# Recognition of a TfoX N-terminal domain protein by a nanobody

The target is a TfoX N-terminal domain-containing protein from Alphaproteobacteria, or possibly one domain of it: MAIDEELSARVRDRLEGLEGLGEKKMFGGLCFLVNGHMVVAVSRRKSGEGSYLFRIGKENADAAKKLGRSEPMVHGGRKMSGFYYVDADDVSDAHFEEWISVAVENAFSLPPKA

The starting binder is a nanobody of 117 residues: QLQLVESGGGLVQAGGSLRLSCTASGSTEFMGWFRQGPGKEREFVAYINEDGSRTYYADSVKGRFTISRDNAKNTLYLQMNSLKSEDTAVYYCAAYYWSSGRLRRVWGKGTRVTVSS

In silico complex, binder last:
Amino acid sequence: MAIDEELSARVRDRLEGLEGLGEKKMFGGLCFLVNGHMVVAVSRRKSGEGSYLFRIGKENADAAKKLGRSEPMVHGGRKMSGFYYVDADDVSDAHFEEWISVAVENAFSLPPKA
Amino acid sequence: QLQLVESGGGLVQAGGSLRLSCTASGSTEFMGWFRQGPGKEREFVAYINEDGSRTYYADSVKGRFTISRDNAKNTLYLQMNSLKSEDTAVYYCAAYYWSSGRLRRVWGKGTRVTVSS
Repeated sequence: MAIDEELSARVRDRLEGLEGLGEKKMFGGLCFLVNGHMVVAVSRRKSGEGSYLFRIGKENADAAKKLGRSEPMVHGGRKMSGFYYVDADDVSDAHFEEWISVAVENAFSLPPKA
Repeated sequence: QLQLVESGGGLVQAGGSLRLSCTASGSTEFMGWFRQGPGKEREFVAYINEDGSRTYYADSVKGRFTISRDNAKNTLYLQMNSLKSEDTAVYYCAAYYWSSGRLRRVWGKGTRVTVSS
């Protein structure tokens, strides 16, 4: 599995300057974290599409429904609450910004990881 | 660059109330309050999204503090009730906004709250 360097670089540029921003290889791609909490993972699916996996928190499922064009993450046949896949090649800038905003709100609402 | 100015800090008796304000020099997305007590790390207090439909609170303040915003005045508020000595801290306003496709965060300089017994 290779990280998609171009797509990851674009996301890094969008998040540049956030205090507490970190990166880690996770979920088959490059994960961006704020204060140690996942915000978005960037990868490419087996079918070739770019993919964002956003962590917005289980209390924010209604935000995902309003935004649409997303799939809940399923792992081992179970839905992972608060995690949503979005097609990176098809999401508008406005929707990307709203997904990021909710994900960052969630990350900052959690205690920082030491 | 967006600027934030906090106000409303001061000395207050335990059990009392205080209202903090934070005025932004322009429009923001989501905003929040953080605090740093003596010898402690800065900690999350509360967040509010752009239109106020979502609010988040640290467990330590839930039920006692209320975050709100007035977008016509670009102002964020924190109503603090039932204050405890543990609430003594410098309170910082934070604001997030999109600029040229990048998410930016700015901090205010802080306002001090001292809760006396």

Numbering is sequential along each chain and follows no antibody convention. The site is mostly helical. Its center is the target helix bearing Glu97, Ile100, Ser101, Val104, Glu105, Phe108 and Ser109. The target also contributes Asn60, Ala63 and the largely charged stretch from Asp13 to Glu19.

All structures and outcomes here come from comparing computed models, and none is measured. Each candidate is made from, and judged against, the best design so far, called the reference.

1. As a result of two swaps, glycine in place of Glu29 and glutamine in place of Tyr56, predicted affinity increases. Binder position 29 has no lasting contact in either form. Tyr56 hydrogen-bonds to target Asn60 and Glu105 and lies against Glu105 and Ser109, whereas the glutamine simply hydrogen-bonds to Ser109. Nearby, binder Tyr47 shifts from target Phe108 to Glu105, and binder Phe34 takes up contact with Phe108. This repacking may help, but neither swap can be credited alone. The candidate becomes the reference, and both swaps carry forward.

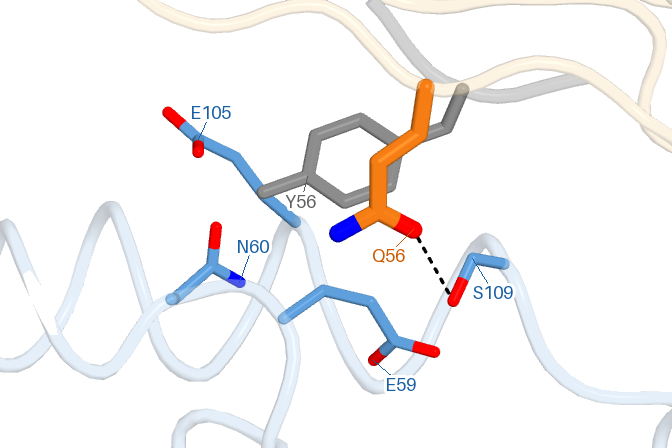
Glutamine (orange) in place of binder Tyr56 (gray), with target Glu59, Asn60, Glu105 and Ser109 in blue. Only one of the repeated predictions is pictured each time, with dashes for its possible hydrogen bonds; some don't hold up in repeat predictions, and the text doesn't count them.

2. Our model suggests that tyrosine in place of Trp98 greatly hinders recognition of the target. The tryptophan rests against target Arg14, Glu97 and Ile100 and hydrogen-bonds to Ser101. The tyrosine cannot be placed reliably, so its contacts are unknown. Its smaller ring probably cannot reproduce the indole's combination of a broad surface and a well-aimed hydrogen-bond donor. The reference stands.

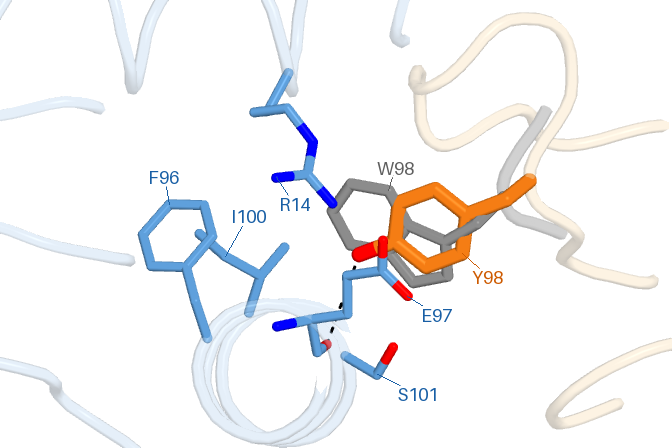
Tyrosine in place of binder Trp98, near target Arg14, Glu97, Ile100 and Ser101.

3. When valine in place of Arg102 is modeled, the stability of the complex is essentially unaffected. The arginine lies along target Asp13 and Arg14, forming a salt bridge with Asp13 and a hydrogen bond to its backbone. Valine only grazes this region. The arginine's interactions may be worth little on balance, as is common when charged groups must give up water and mobility to pair. The swap is not carried forward.

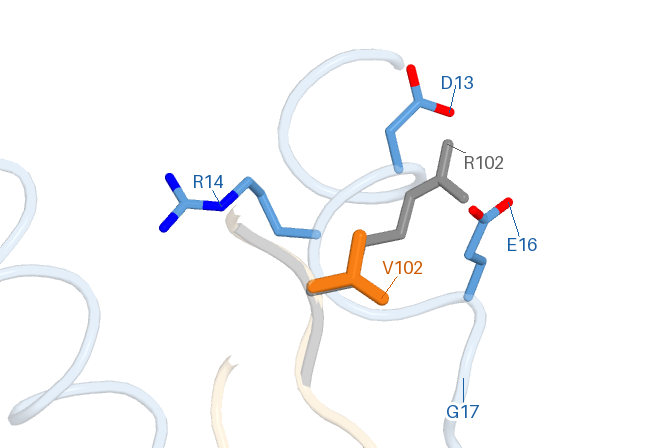
Valine in place of binder Arg102, near target Asp13, Arg14, Glu16 and Gly17.

4. With arginine in place of Trp98, predicted affinity decreases sharply. The arginine forms a salt bridge with target Glu97 and hydrogen-bonds to its backbone, but the indole's packing and its bond to target Ser101 are gone. Binder Leu103 also loses its backbone bond to target Arg14, and binder Arg102 comes close to that residue's like charge. New contacts from binder Tyr47 and Gln56 do not compensate. Shape appears to matter more here than charge pairing, and Trp98 stays.

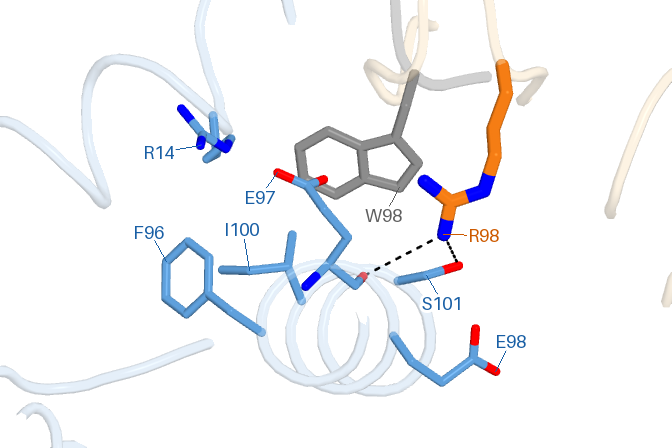
Arginine in place of binder Trp98, near target Arg14, Glu97, Ile100 and Ser101.

5. The model suggests that valine in place of Arg54 strongly hinders recognition. In the reference, the arginine touches target Ala63 and forms salt bridges with Glu98 and Glu105. Valine makes no persistent contact. Unlike the charge at binder position 102, this one seems to matter, perhaps because the long side chain delivers it to an acidic patch on the central helix. The reference is unchanged.

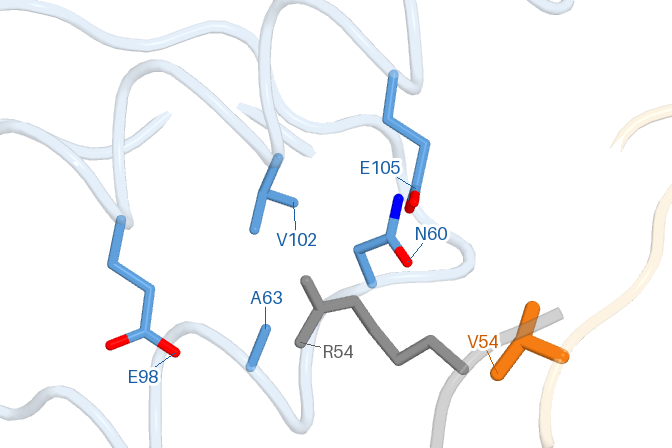
Valine in place of binder Arg54, near target Ala63, Glu98, Val102 and Glu105.

6. When aspartate in place of Leu103 is modeled, the complex is greatly destabilized. The leucine meets target Val104, and its backbone hydrogen-bonds to that of target Arg14. The candidate has no dependable bound arrangement, so any explanation rests on the old contacts. A carboxylate beside a nonpolar surface would probably lose hydration without finding a partner. Leu103 is retained.

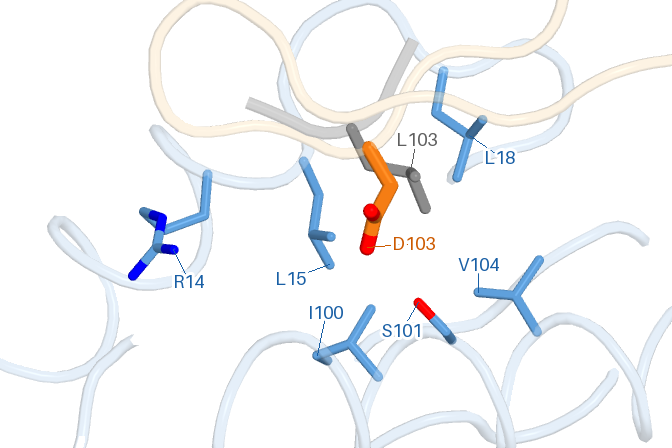
Aspartate in place of binder Leu103, overlaid on the reference pose, near target Arg14, Leu18, Ile100 and Val104.

7. As a result of isoleucine in place of Phe30 and serine in place of Arg102, predicted affinity falls steeply. The phenylalanine spans target Ser101, Val104, Glu105 and Phe108, while isoleucine reaches only the last two. Serine gives up the arginine's bonds to target Asp13 and merely brushes the surface. Since valine is tolerated at binder position 102, reduced coverage of the helix is the likelier cause, although neither swap is tested alone. Both are discarded.

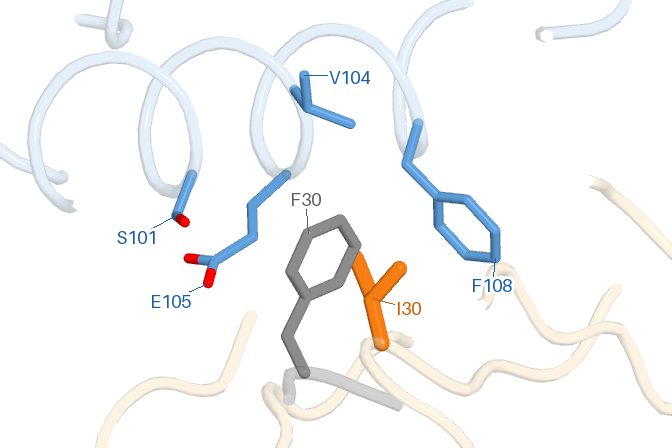
Isoleucine in place of binder Phe30, near target Ser101, Val104, Glu105 and Phe108.

8. Our model suggests that tyrosine in place of Arg102 severely hinders recognition. The ring still lies against target Asp13 and Arg14, but lacks the arginine's salt bridge and hydrogen bond. Valine loses those without penalty, so they are an unlikely explanation. Here, however, binder Trp98 also loses contact with target Arg14, which suggests that the bulky, rigid ring disturbs neighboring packing. The reference keeps Arg102.

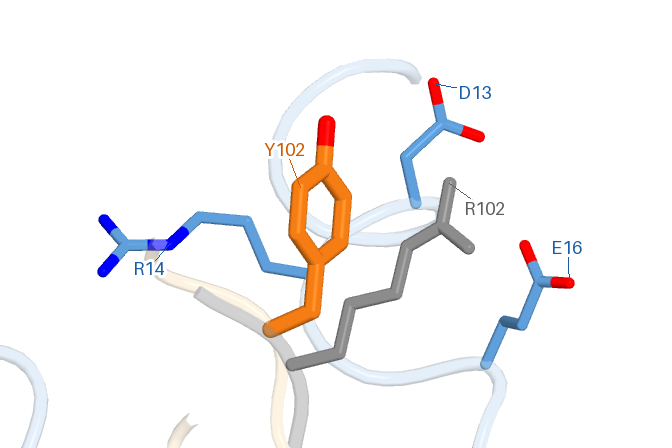
Tyrosine in place of binder Arg102, near target Asp13, Arg14 and Glu16.

9. When asparagine in place of Tyr47 is modeled, the complex is greatly stabilized. The tyrosine only leans on target Glu105, whereas asparagine hydrogen-bonds to that residue's backbone. Binder Arg54 also gains contact with target Val102. The compact amide plausibly lets this face of the nanobody settle against the helix while adding a directional bond. This candidate becomes the reference.

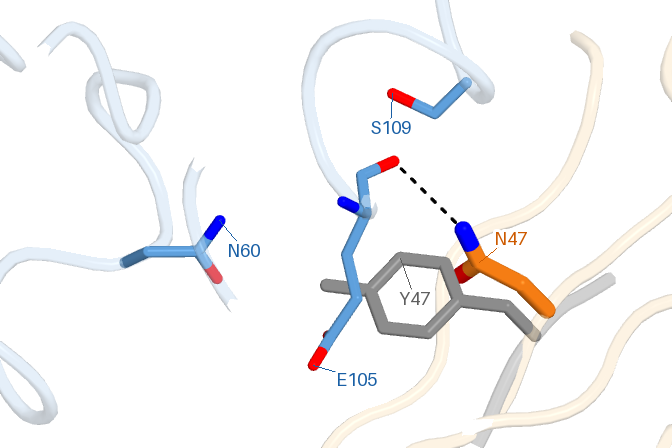
Asparagine in place of binder Tyr47, near target Asn60, Glu105 and Ser109.

10. With glycine in place of binder Arg105, predicted affinity increases. The arginine touches target Glu19 and Phe108 and forms a salt bridge with Glu19. Glycine makes no regular contact, but binder Tyr96 and Leu103 now both reach target Leu18. Removing the long side chain appears to trade an ion pair for more valuable nonpolar packing. The swap is carried into the new reference.

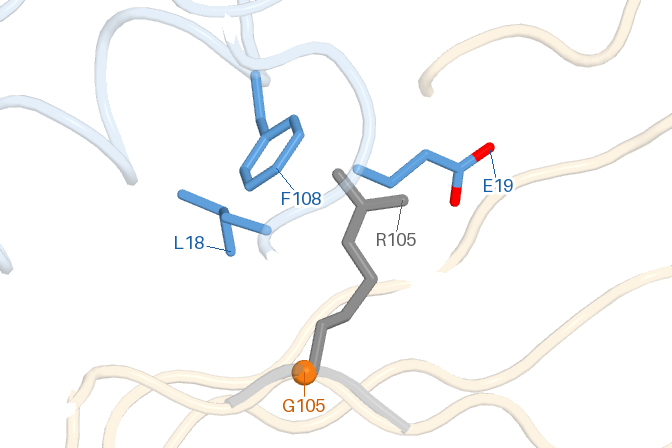
Glycine in place of binder Arg105, near target Leu18, Glu19 and Phe108.

11. The model suggests that threonine in place of Tyr96 greatly hinders recognition. The tyrosine covers target Leu18 and Phe108, while threonine scarcely reaches Phe108. Other contacts lapse too: binder Phe30 with target Ser101, binder Trp98 with target Arg14, and a salt bridge from binder Arg102 to target Glu16. The ring may therefore both cover a hydrophobic patch and steady the surrounding interface. Tyr96 stays.

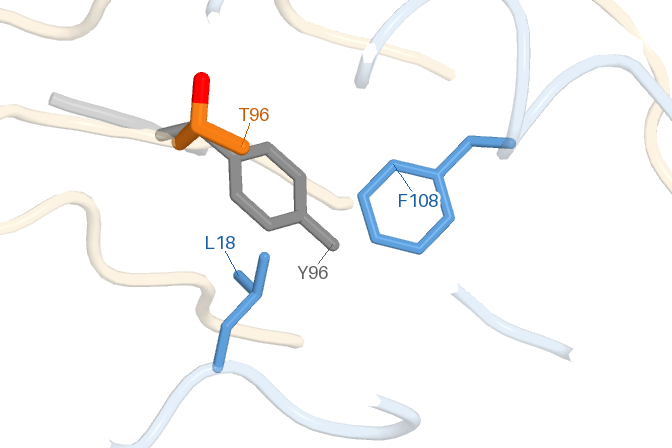
Threonine in place of binder Tyr96, near target Leu18 and Phe108.

12. When proline in place of Ile48 is modeled, the complex is strongly destabilized. Both residues make only glancing contact with target Glu105, but their neighbors change. The hydrogen bond from binder Asn47 moves from the backbone of Glu105 to its side chain, binder Phe30 leaves target Phe108, and binder Arg54 leaves target Val102. Proline restricts the backbone and lacks an amide hydrogen, so it probably distorts the strand that positions Asn47. The swap is dropped.

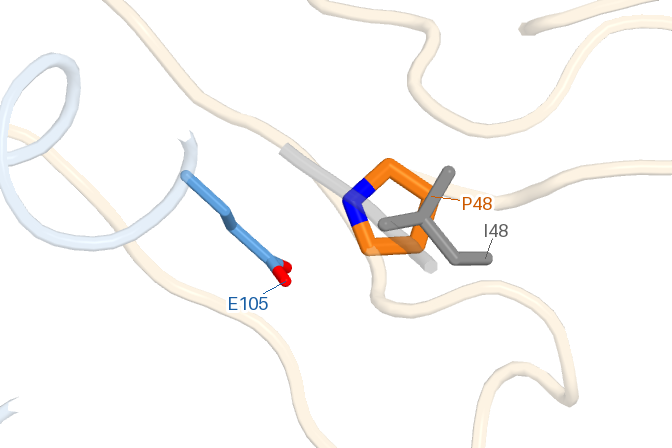
Proline in place of binder Ile48, near target Glu105.

13. As a result of aspartate in place of Arg54, predicted affinity drops sharply. The arginine now rests on target Val102 and pairs with Glu105, while aspartate maintains no contact. Repulsion by the acidic surface may contribute, but neutral valine also fares badly, so loss of the long, positive side chain is the simpler explanation. The reference stands.

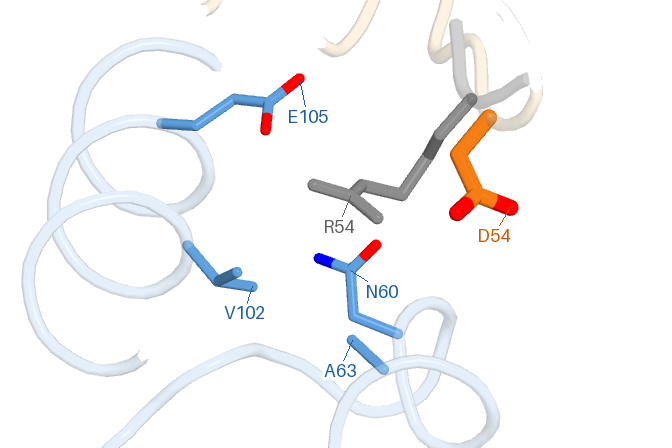
Aspartate in place of binder Arg54, near target Asn60, Ala63, Val102 and Glu105.

14. Our model suggests that tyrosine in place of Asn47, together with threonine in place of Tyr96, severely hinders recognition. Tyr47 hydrogen-bonds to target Asn60 and touches Glu105 and Ser109, but lacks the bond to the Glu105 backbone. Thr96 meets target Phe108 and misses Leu18. Among other shifts, binder Gly101 loses its backbone bond to target Arg14. The threonine swap is very harmful alone, and the tyrosine does not rescue it, though its own share is unclear. Neither swap is kept.

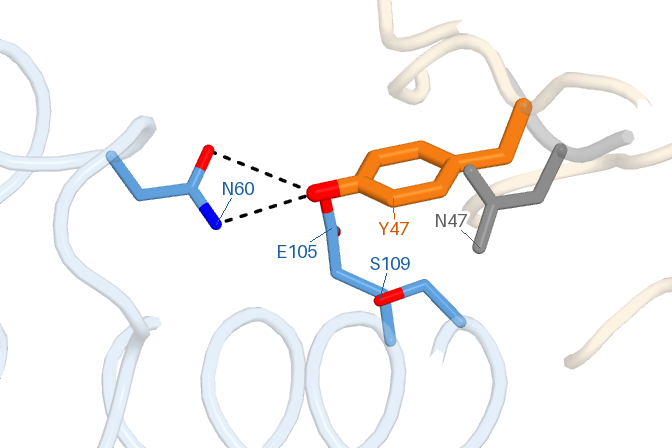
Tyrosine in place of binder Asn47, near target Asn60, Glu105 and Ser109.

15. When asparagine in place of Ile48 is modeled, the complex is about as stable as before. Like isoleucine, asparagine only skims target Glu105. Tolerance of so different a side chain supports the inference that proline acts through the backbone. With no clear gain, the reference keeps Ile48.

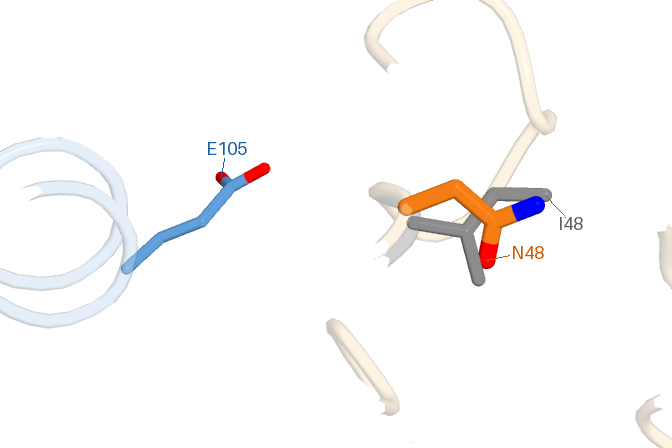
Asparagine in place of binder Ile48, near target Glu105.

16. With tyrosine in place of both Asn47 and Gln56, predicted affinity decreases greatly. Tyr47 again bonds to target Asn60 and touches Glu105 and Ser109, and Tyr56 lies against target Glu59 and Ser109. The amides' hydrogen bonds to the Glu105 backbone and Ser109 disappear. Farther away, binder Gly101 loses its bond to target Arg14, and binder Arg102 gives up its salt bridge to target Asp13 while gaining contact with Glu16. The larger rings may alter how the nanobody sits. Candidate 9 implicates position 47, but the effect of position 56 is not isolated. The reference is unchanged.

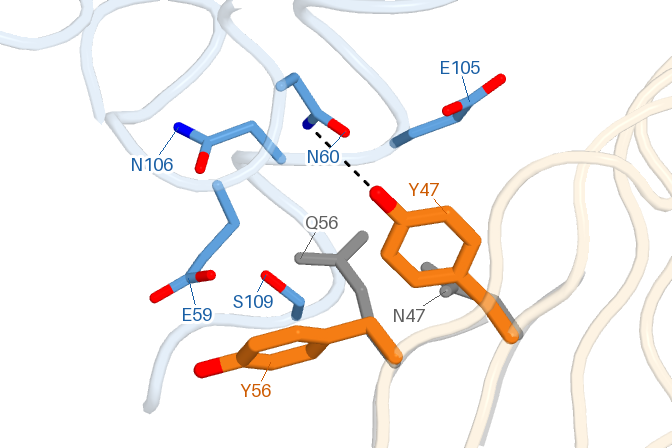
Tyrosines in place of binder Asn47 and Gln56, near target Glu59, Asn60, Glu105 and Ser109.

The best design is candidate 10, which carries Gly29, Asn47, Gln56 and Gly105. It is predicted to bind far better than the starting nanobody, and its interface is modeled with confidence.

Its sequence is: QLQLVESGGGLVQAGGSLRLSCTASGSTGFMGWFRQGPGKEREFVANINEDGSRTQYADSVKGRFTISRDNAKNTLYLQMNSLKSEDTAVYYCAAYYWSSGRLRGVWGKGTRVTVSS

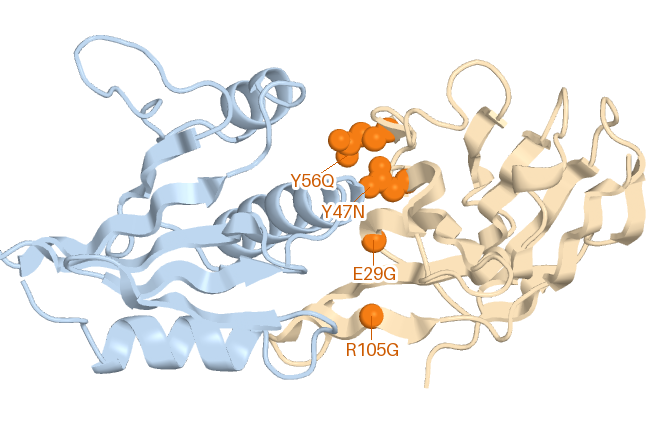
The final complex, with the target in pale blue, the binder in pale orange and the side chains that differ from the start as orange spheres.

The predictions favor a binder that covers the target's nonpolar surface with large side chains. Binder Trp98 supplies a broad ring and a hydrogen bond at target Ile100 and Ser101, binder Tyr96 spans target Leu18 and Phe108, and binder Leu103 offers an aliphatic surface to target Leu18 and Val104. Binder Phe30 probably belongs with them, though it is changed only as part of a pair.

Around target Glu105, the predictions favor a long, positive side chain at binder position 54 and a compact amide at 47 that reaches the helix backbone. Glutamine at 56 is compatible with this arrangement, although its separate value is unknown. Glycine is preferred to arginine at binder position 105, apparently because it lets neighbors close on target Leu18. Position 102 accepts arginine or valine, and position 48 accepts isoleucine or asparagine.

In the binder, the predictions disfavor smaller side chains at 96 and 98, a short residue at 54, aspartate at 103, tyrosine at 47 or 102, and proline at 48. Apart from those of Arg54, salt bridges appear to count for less on this target than close, undisturbed packing.